The starting design was an 80-residue minibinder that lay against its target with a strand and a helix. The target was a 2-dehydro-3-deoxy-D-gluconate 5-dehydrogenase from Alphaproteobacteria, possibly just one domain of it.

Starting design: QDEEIKELLEKYGLDEEAVGPAELFIIDRNTKEIKRVIKFQNIDGKTVPMKDMSDEEIEKYLKEIGFLIAMALIKEIADQ

Target: MTYPAFDLTGKTALVTGGNSGIGLGMAEALARADADICIWGTNEQKNSLASEKLTRHGIKVLALQCDVAVETAVEDAFAKTLDALGQVDAWFCQCRCRRVGQVLR

Here is the predicted structure of the unmutated complex.
């Protein structure tokens, strides 16, 4: 392990809006640091393409369809994220971040 | 100008808040409680050169912004 301050091995990050643009850029940096990645996005084709790009870093990737404006969708997506990846250490929220505390309780 | 940014955000599935202030929630993996909230400033959308850019150029630019933001925050995640 050459760069411990930039090594996220064993960490899992969730990036809302992570299937394109700013969110995908954040997810790629985190994957390059060896974090496992979950992205949420509303567009399934963009989700699939982003997942394909992120898995090239040799980490676990989960991509879920989720409209973060809908509380029950956020609750369901977070439960699926925990079930698949075991944990979330960091949640990057660039959208309307209404219910993060409620979902985590 | 604002309308052009809004159209770009919609095209890429981002709302207007995605280019402004954002939050990183650092989470205790055992309790699932928020340990830390880091608020950070995205790169100001006013400096994005939207004029005369293709959709592919805009996407690349936005990805570069996101990459730099996350790089600046990796240490905070690693140190928990």
């Amino acid at each position: 392990m050459t760069y411990p301050a930039f090594d996220l091995t064993g960490k899992t990050a969730l990036v809302t809006g992570g299937n394109s643009g700013i969110g995908l850029g954040m997810a790629e940096a985190l994957a390059r640091a060896d974090a496992d990645i979950c992205i949420w996005g509303t567009n399934e084709q963009k989700n699939s393409l982003a997942s394909e790009k992120l898995t090239r870093h040799g980490i676990k990737v989960l991509a879920l369809q989720c409209d973060v404006a809908v509380e029950t969708a956020v609750e369901d997506a977070f439960a699926k994220t925990l079930d698949a990846l075991g944990q979330v250490d960091a949640w990057f929220c660039q959208c309307r971040c209404r219910r993060v505390g409620q979902v985590l309780r | 100008q604002d309308e052009e940014i809004k159209e770009l955000l919609e095209k890429y599935g981002l709302d207007e808040e995605a280019v402004g202030p954002a939050e990183l929630f650092i989470i205790d993996r055992n309790t699932k409680e928020i340990k830390r909230v880091i608020k950070f400033q995205n790169i100001d959308g006013k400096t994005v050169p939207m004029k005369d850019m293709s959709d592919e150029e805009i996407e690349k630019y936005l990805k570069e912004i996101g990459f730099l933001i996350a790089m600046a925050l990796i240490k905070e995640i690693a140190d928990q």

The binder's first strand paired with a target strand, with backbone hydrogen bonds running from binder E23, F25 and I27 to target C93, W91 and D89. Its second helix lay along the target helix that carries I22 and A33, and reached across to target L8 and F92. All structures and effects on binding here came from a prediction model and are presumably reasonable guesses, not measurements.

Each candidate was made from, and compared with, the best design so far, called the parent sequence. Edits always refer to the binder.

The first candidate carried M71L, in the second helix, where methionine rested on target A29. Predicted affinity decreased. Leucine kept that contact and also reached target Y3, so the contacts did not explain the loss.

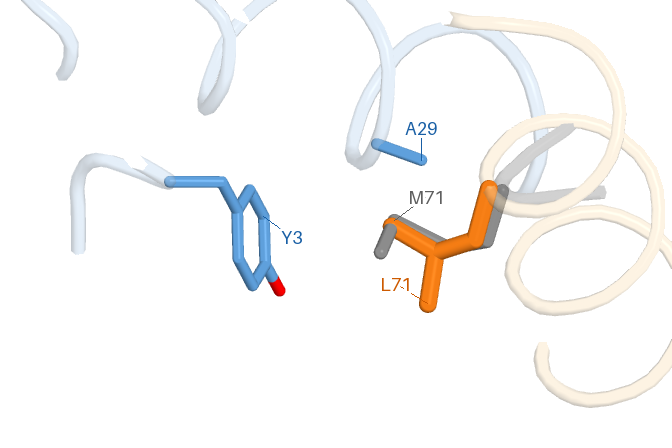
M71L beside target Y3 and A29, with the old side chain gray, the new one orange and target residues blue. Only one of the repeated predictions is pictured each time, with dashes for its possible hydrogen bonds; the text counts only contacts that most of the models share.

Next came two loop edits, K32G and T47N. K32 had touched target L82, while T47 had no lasting partner. The pair was predicted to be advantageous and entered the parent sequence. G32 only grazed target L104, and N47 stayed clear of the target. Glycine may have let the loop settle more easily, but neither edit was tested alone.

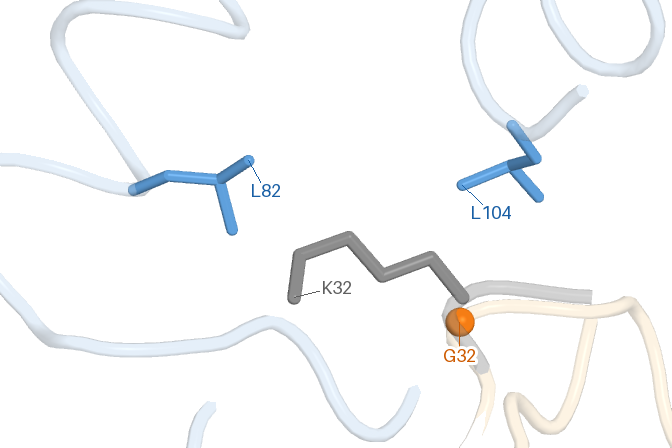
K32G with target L82 and L104.

K63Q was then combined with M71L in the second helix. K63 lay against target G21 and L24, near the like charge of target K53, and M71 now touched target F6 and A29. The modelled interface deteriorated. Glutamine kept the packing without the charge, while leucine lost F6. Any relief from repulsion was apparently too small to offset the rest.

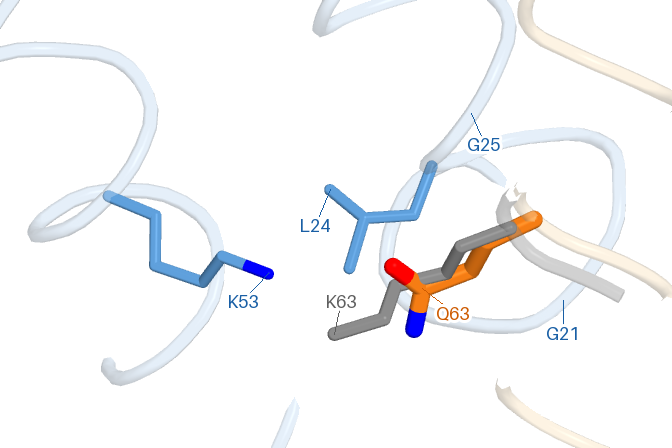
K63Q with target G21, L24, G25 and K53.

The following candidate joined R29M to I77L. In its loop, R29 formed a salt bridge with target D89, hydrogen-bonded to the backbone of G10 and touched Q87. On the helix, I77 nestled among target L8, A90 and F92. Predicted affinity decreased sharply, and the binder shifted. M29 moved against target F78 and V88 through W91, L77 kept only F92, and the strand pairing slipped, with binder F25 replacing E23 as the partner of target C93. Either edit could have driven the slip.

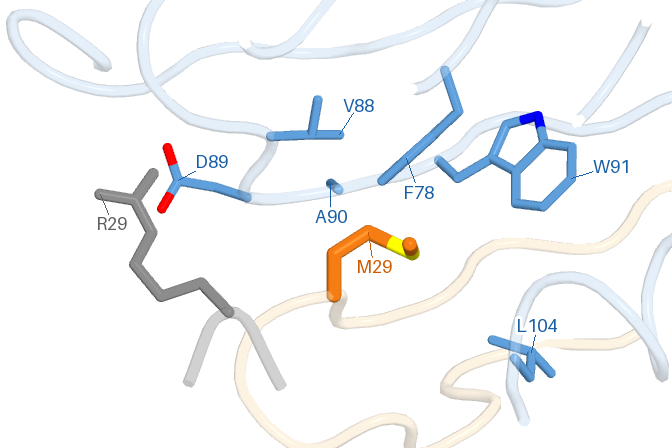
R29M with target F78, V88, D89, A90, W91 and L104, the old binder laid onto the new pose.

L62E and F67V both altered the second helix. L62 had covered target G21 and I22, and F67 had stretched across target G25, E28, A29 and R32. Together they were predicted to be severely damaging, and the model could no longer place the binder reliably. A charge on a nonpolar patch and the loss of a broad ring were both plausible causes.

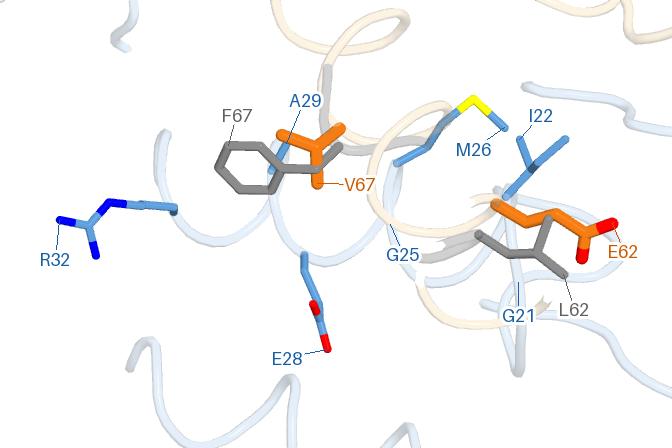
F67V and L62E with target G21, I22, G25, M26, E28, A29 and R32.

I77K, on its own, replaced the isoleucine held between target L8, A90 and F92. The modelled interface deteriorated drastically, leaving no dependable pose. Those neighbours offered nothing to balance a positive charge, so burying a lysine was probably too costly.

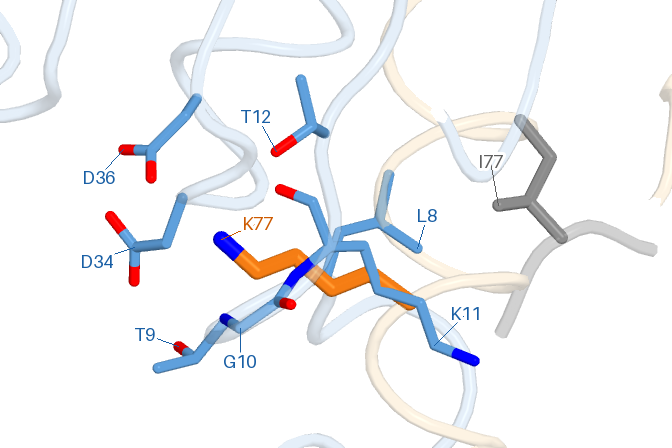
I77K laid onto the earlier design's pose, with target L8, T9, G10, K11, T12, D34 and D36.

Another candidate paired I27Y with Q80M. On the first strand, I27 touched target V88, D89 and L104 and shared a backbone hydrogen bond with D89. The terminal Q80 merely brushed target K11. Predicted affinity fell. Although M80 gained a backbone hydrogen bond to K11 and contact with D89, Y27 kept only L104, and binder L24 and F25 lost packing too. The larger ring may have crowded the paired strands.

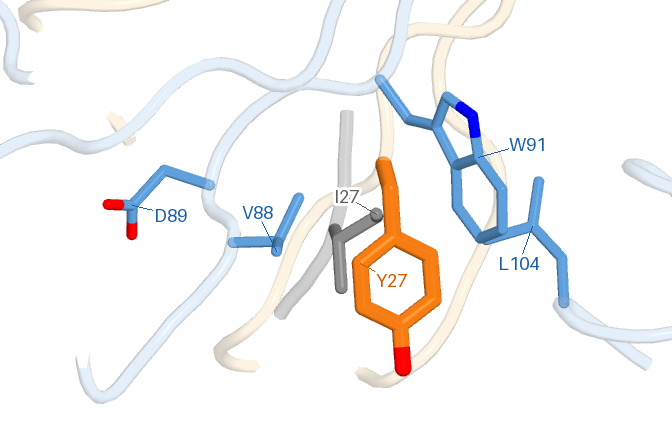
I27Y with target V88, D89, W91 and L104.

F67Y and I77R changed the ring over target G25, E28, A29 and R32 and the isoleucine against target L8, A90 and F92. This combination was predicted to be highly damaging, with no trustworthy placement. Arginine presumably met the same difficulty as lysine at 77, so the effect of tyrosine's added hydroxyl remained unknown.

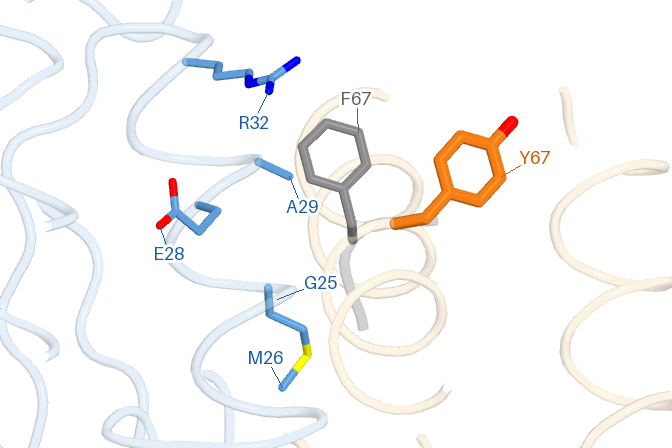
F67Y laid onto the earlier design's pose, with target G25, M26, E28, A29 and R32.

I27Y, at the site facing target V88, D89 and L104, returned with K63E, which reversed the charge beside target G21, L24 and K53. Predicted affinity decreased steeply. This time Y27 kept the backbone bond to D89 and touched V88 and W91, but left L104. E63 retained only G21 and formed no salt bridge with K53. Binder F25 lost target V100 in both tyrosine candidates, suggesting that the ring disturbed its neighbour.

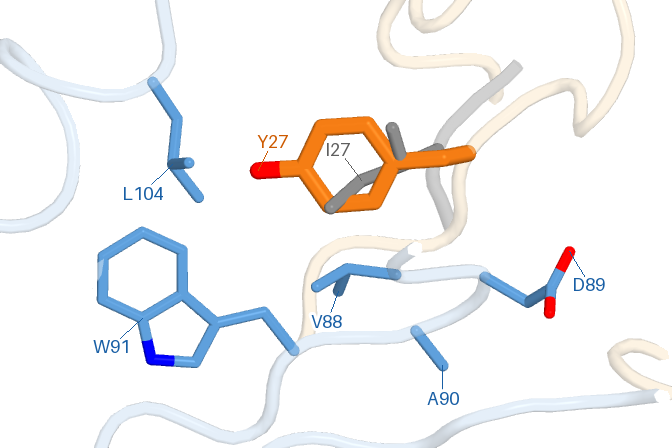
I27Y with target V88, D89, A90, W91 and L104.

E59S and I77L came next, toward opposite ends of the second helix. E59 had touched target S20 and hydrogen-bonded to the backbone of G21, while I77 sat against target L8, A90 and F92. The modelled interface deteriorated badly, and no convincing pose remained. Serine may have been too short and leucine wrongly branched, though their effects could not be separated.

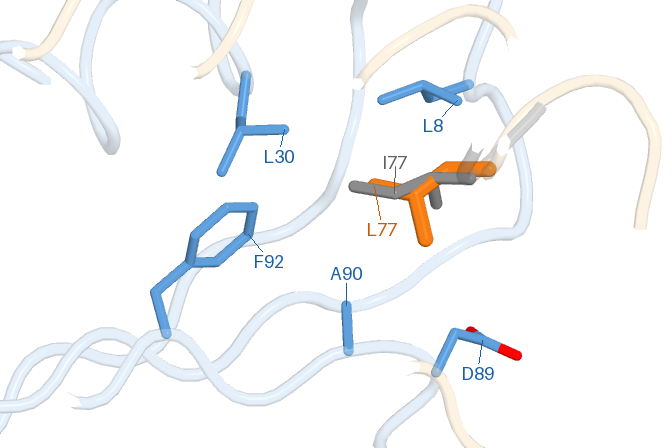
I77L with target L8, L30, D89, A90 and F92.

G20I put a side chain on the first strand where glycine had made no steady target contact. Predicted affinity increased, and the edit was carried forward. I20 itself only brushed target C95, but elsewhere binder E33 reached target R105, I65 met target I22, and I69 met target M26. Isoleucine favors strand geometry and is far less flexible than glycine, so it may have steadied the binder's seating.

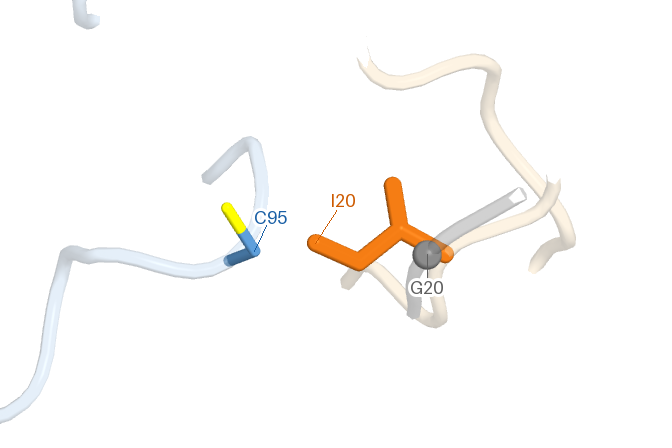
G20I with target C95.

The next candidate combined I26H and R29S. On the strand, I26 lightly touched target D89 and A90, while R29 engaged target G10, Q87 and D89, close to the like charge of K11. The edits were predicted to be very damaging, and the binder's position became uncertain. A more polar strand residue or a much shorter loop residue might have been responsible.

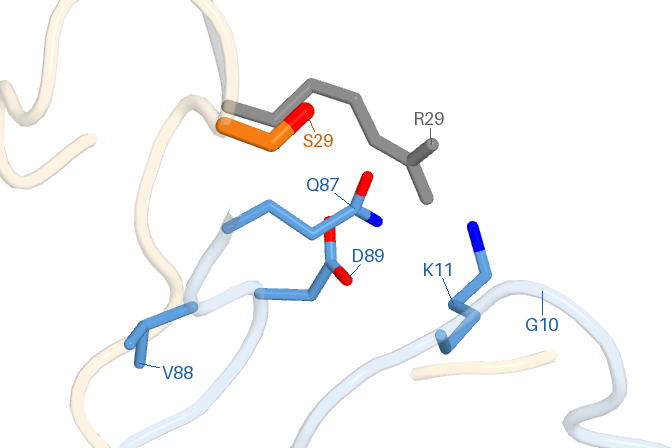
R29S with target G10, K11, Q87, V88 and D89.

E59V and L73F replaced the helix residues that met target S20 and G21 and target F92, respectively. Predicted affinity dropped greatly, again without a reliable pose. Valine could not supply a side-chain hydrogen bond, and phenylalanine may have crowded F92, but neither explanation was isolated.

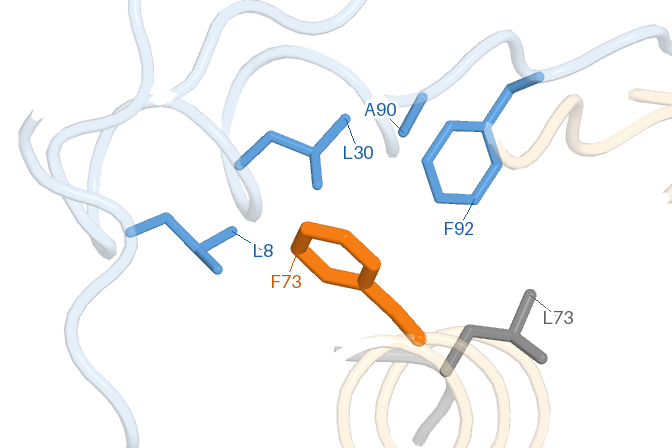
L73F laid onto the earlier design's pose, with target L8, L30, A90 and F92.

Two loop edits followed, E33G and D44T. E33 rested against target R105, and D44 had no regular partner. The modelled interface improved, and both joined the parent sequence. G33 scarcely reached R105 and T44 made no steady contact, yet the first strand engaged further along the target. Binder P21 gained a backbone hydrogen bond with target R96, A22 met C95, and E23 bonded to the backbone of C97, although binder F40 left target F92. The benefit was probably indirect and could not be assigned to either edit.

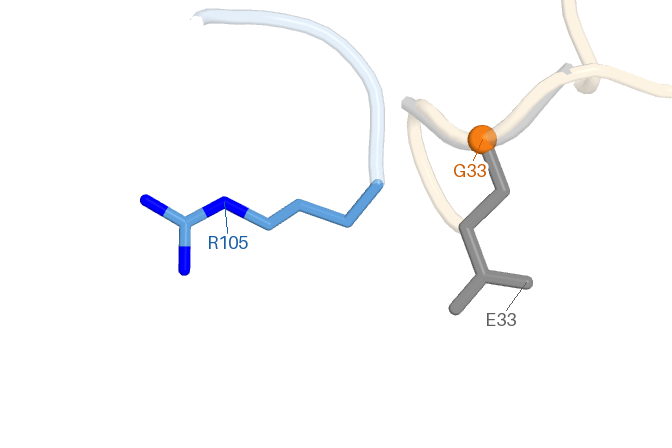
E33G with target R105.

F67V was then tried with A70V. F67 spanned target G25, E28, A29 and R32, and the small A70 faced target M26. There was a large decrease in predicted affinity. V67 gave up E28 and R32, while V70 added A29 and L30. The new strand contacts of binder P21 and A22 disappeared, so the redistributed bulk may have altered how the whole binder sat.

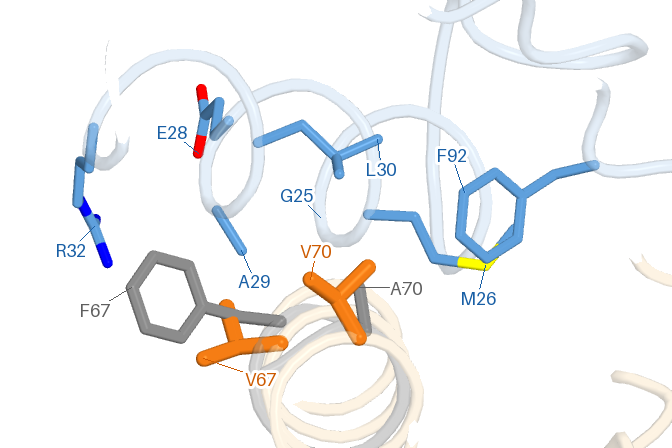
F67V and A70V with target G25, M26, E28, A29, L30, R32 and F92.

R29K exchanged the arginine that engaged target G10, Q87 and D89 for another long, positive residue. It was predicted to be tolerated, with essentially no change, and the parent sequence stayed. Lysine kept only Q87, while binder K75 gained target F6 and I20 lost target C95. The salt bridge and hydrogen bond therefore seemed dispensable, and their loss alone was unlikely to explain the methionine and serine results.

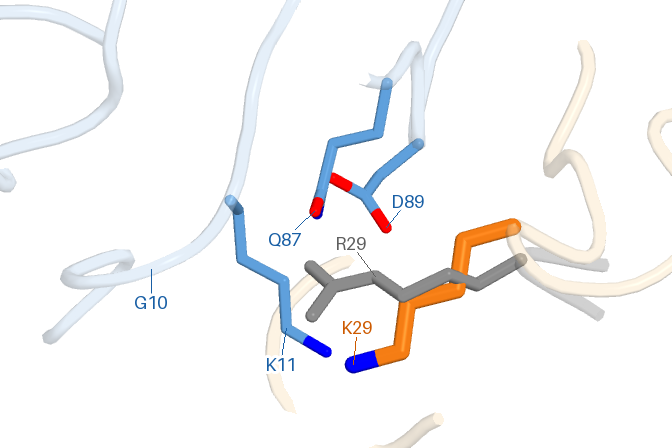
R29K with target G10, K11, Q87 and D89.

L24F enlarged the strand residue that pressed against target A90 and F92. The modelled interface deteriorated markedly. The ring kept F92 but traded A90 for target M26, and binder I20, P21 and E23 lost contacts with target C95 and R96. Phenylalanine was probably too bulky to fit without displacing the strand.

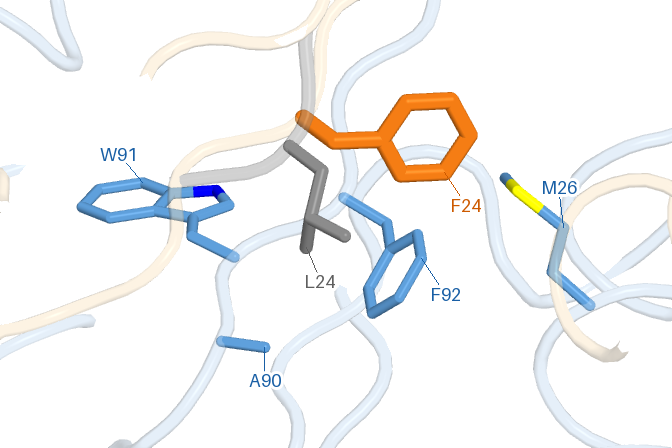
L24F with target M26, A90, W91 and F92.

L62A trimmed the helix leucine covering target G21 and I22. This was predicted to be strongly damaging. Alanine reached only G21, and although binder K63 and F67 made new contacts with target G25, binder I20, P21 and A22 lost their hold on target C95 and R96. Leucine's packing on I22 seemed to help position the entire binder.

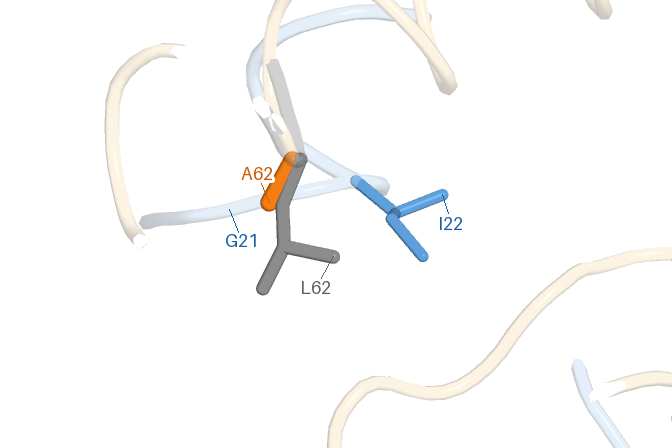
L62A with target G21 and I22.

E23I was combined with L62M. On the strand, E23 paired with target C93, touched R96 and hydrogen-bonded to the backbone of C97, while L62 covered target G21 and I22. Predicted affinity decreased substantially. M62 kept both partners, but I23 retained only the backbone bond to C93, and binder residues 20 to 22 again lost contacts. Removing glutamate's polar tip was the more visible cause, though methionine could have contributed.

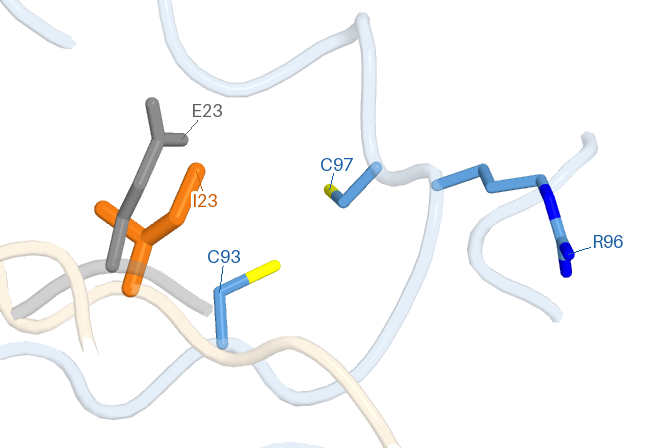
E23I with target C93, R96 and C97.

The best design overall carried G20I, K32G, E33G, D44T and T47N. Its modelled interface was confident, and its predicted affinity was far higher than at the start.

Final design: QDEEIKELLEKYGLDEEAVIPAELFIIDRNTGGIKRVIKFQNITGKNVPMKDMSDEEIEKYLKEIGFLIAMALIKEIADQ

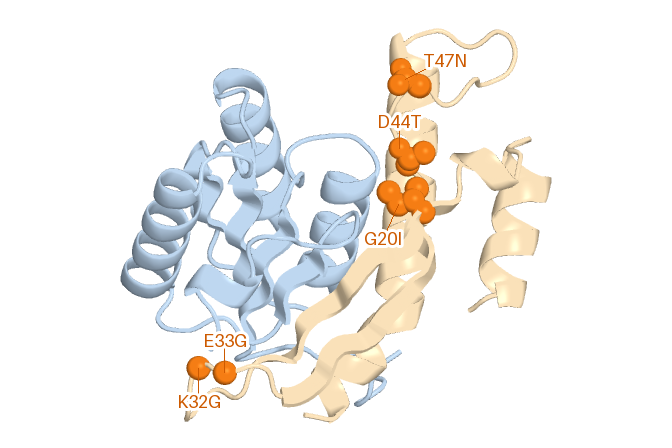
The final complex, with the target pale blue, the binder pale orange and side chains that differ from the start as orange spheres.

For this target, the predictions favored a binder strand paired with target D89, W91 and C93 and continuing to R96. Along it, they preferred isoleucine to glycine at binder 20, and leucine to phenylalanine at 24. On evidence from paired edits, they also favored glutamate at 23 and isoleucine over tyrosine at 27. Arginine and lysine served about equally at 29.

On the binder helix, the predictions favored nonpolar side chains of closely matched shape, most clearly leucine at 62 over target I22, isoleucine at 77 against target L8, A90 and F92, and methionine at 71. E59, K63, F67, A70 and L73 also looked worth keeping, although none was changed alone.

The modelled gains came from strand and loop positions with little direct contact, apparently by improving how the existing interface sat. The predictions argued against burying a charge at 77, shrinking 62, or adding bulky rings at 24 and 27, and a new local contact was no sign of progress when the strand lost its hold elsewhere.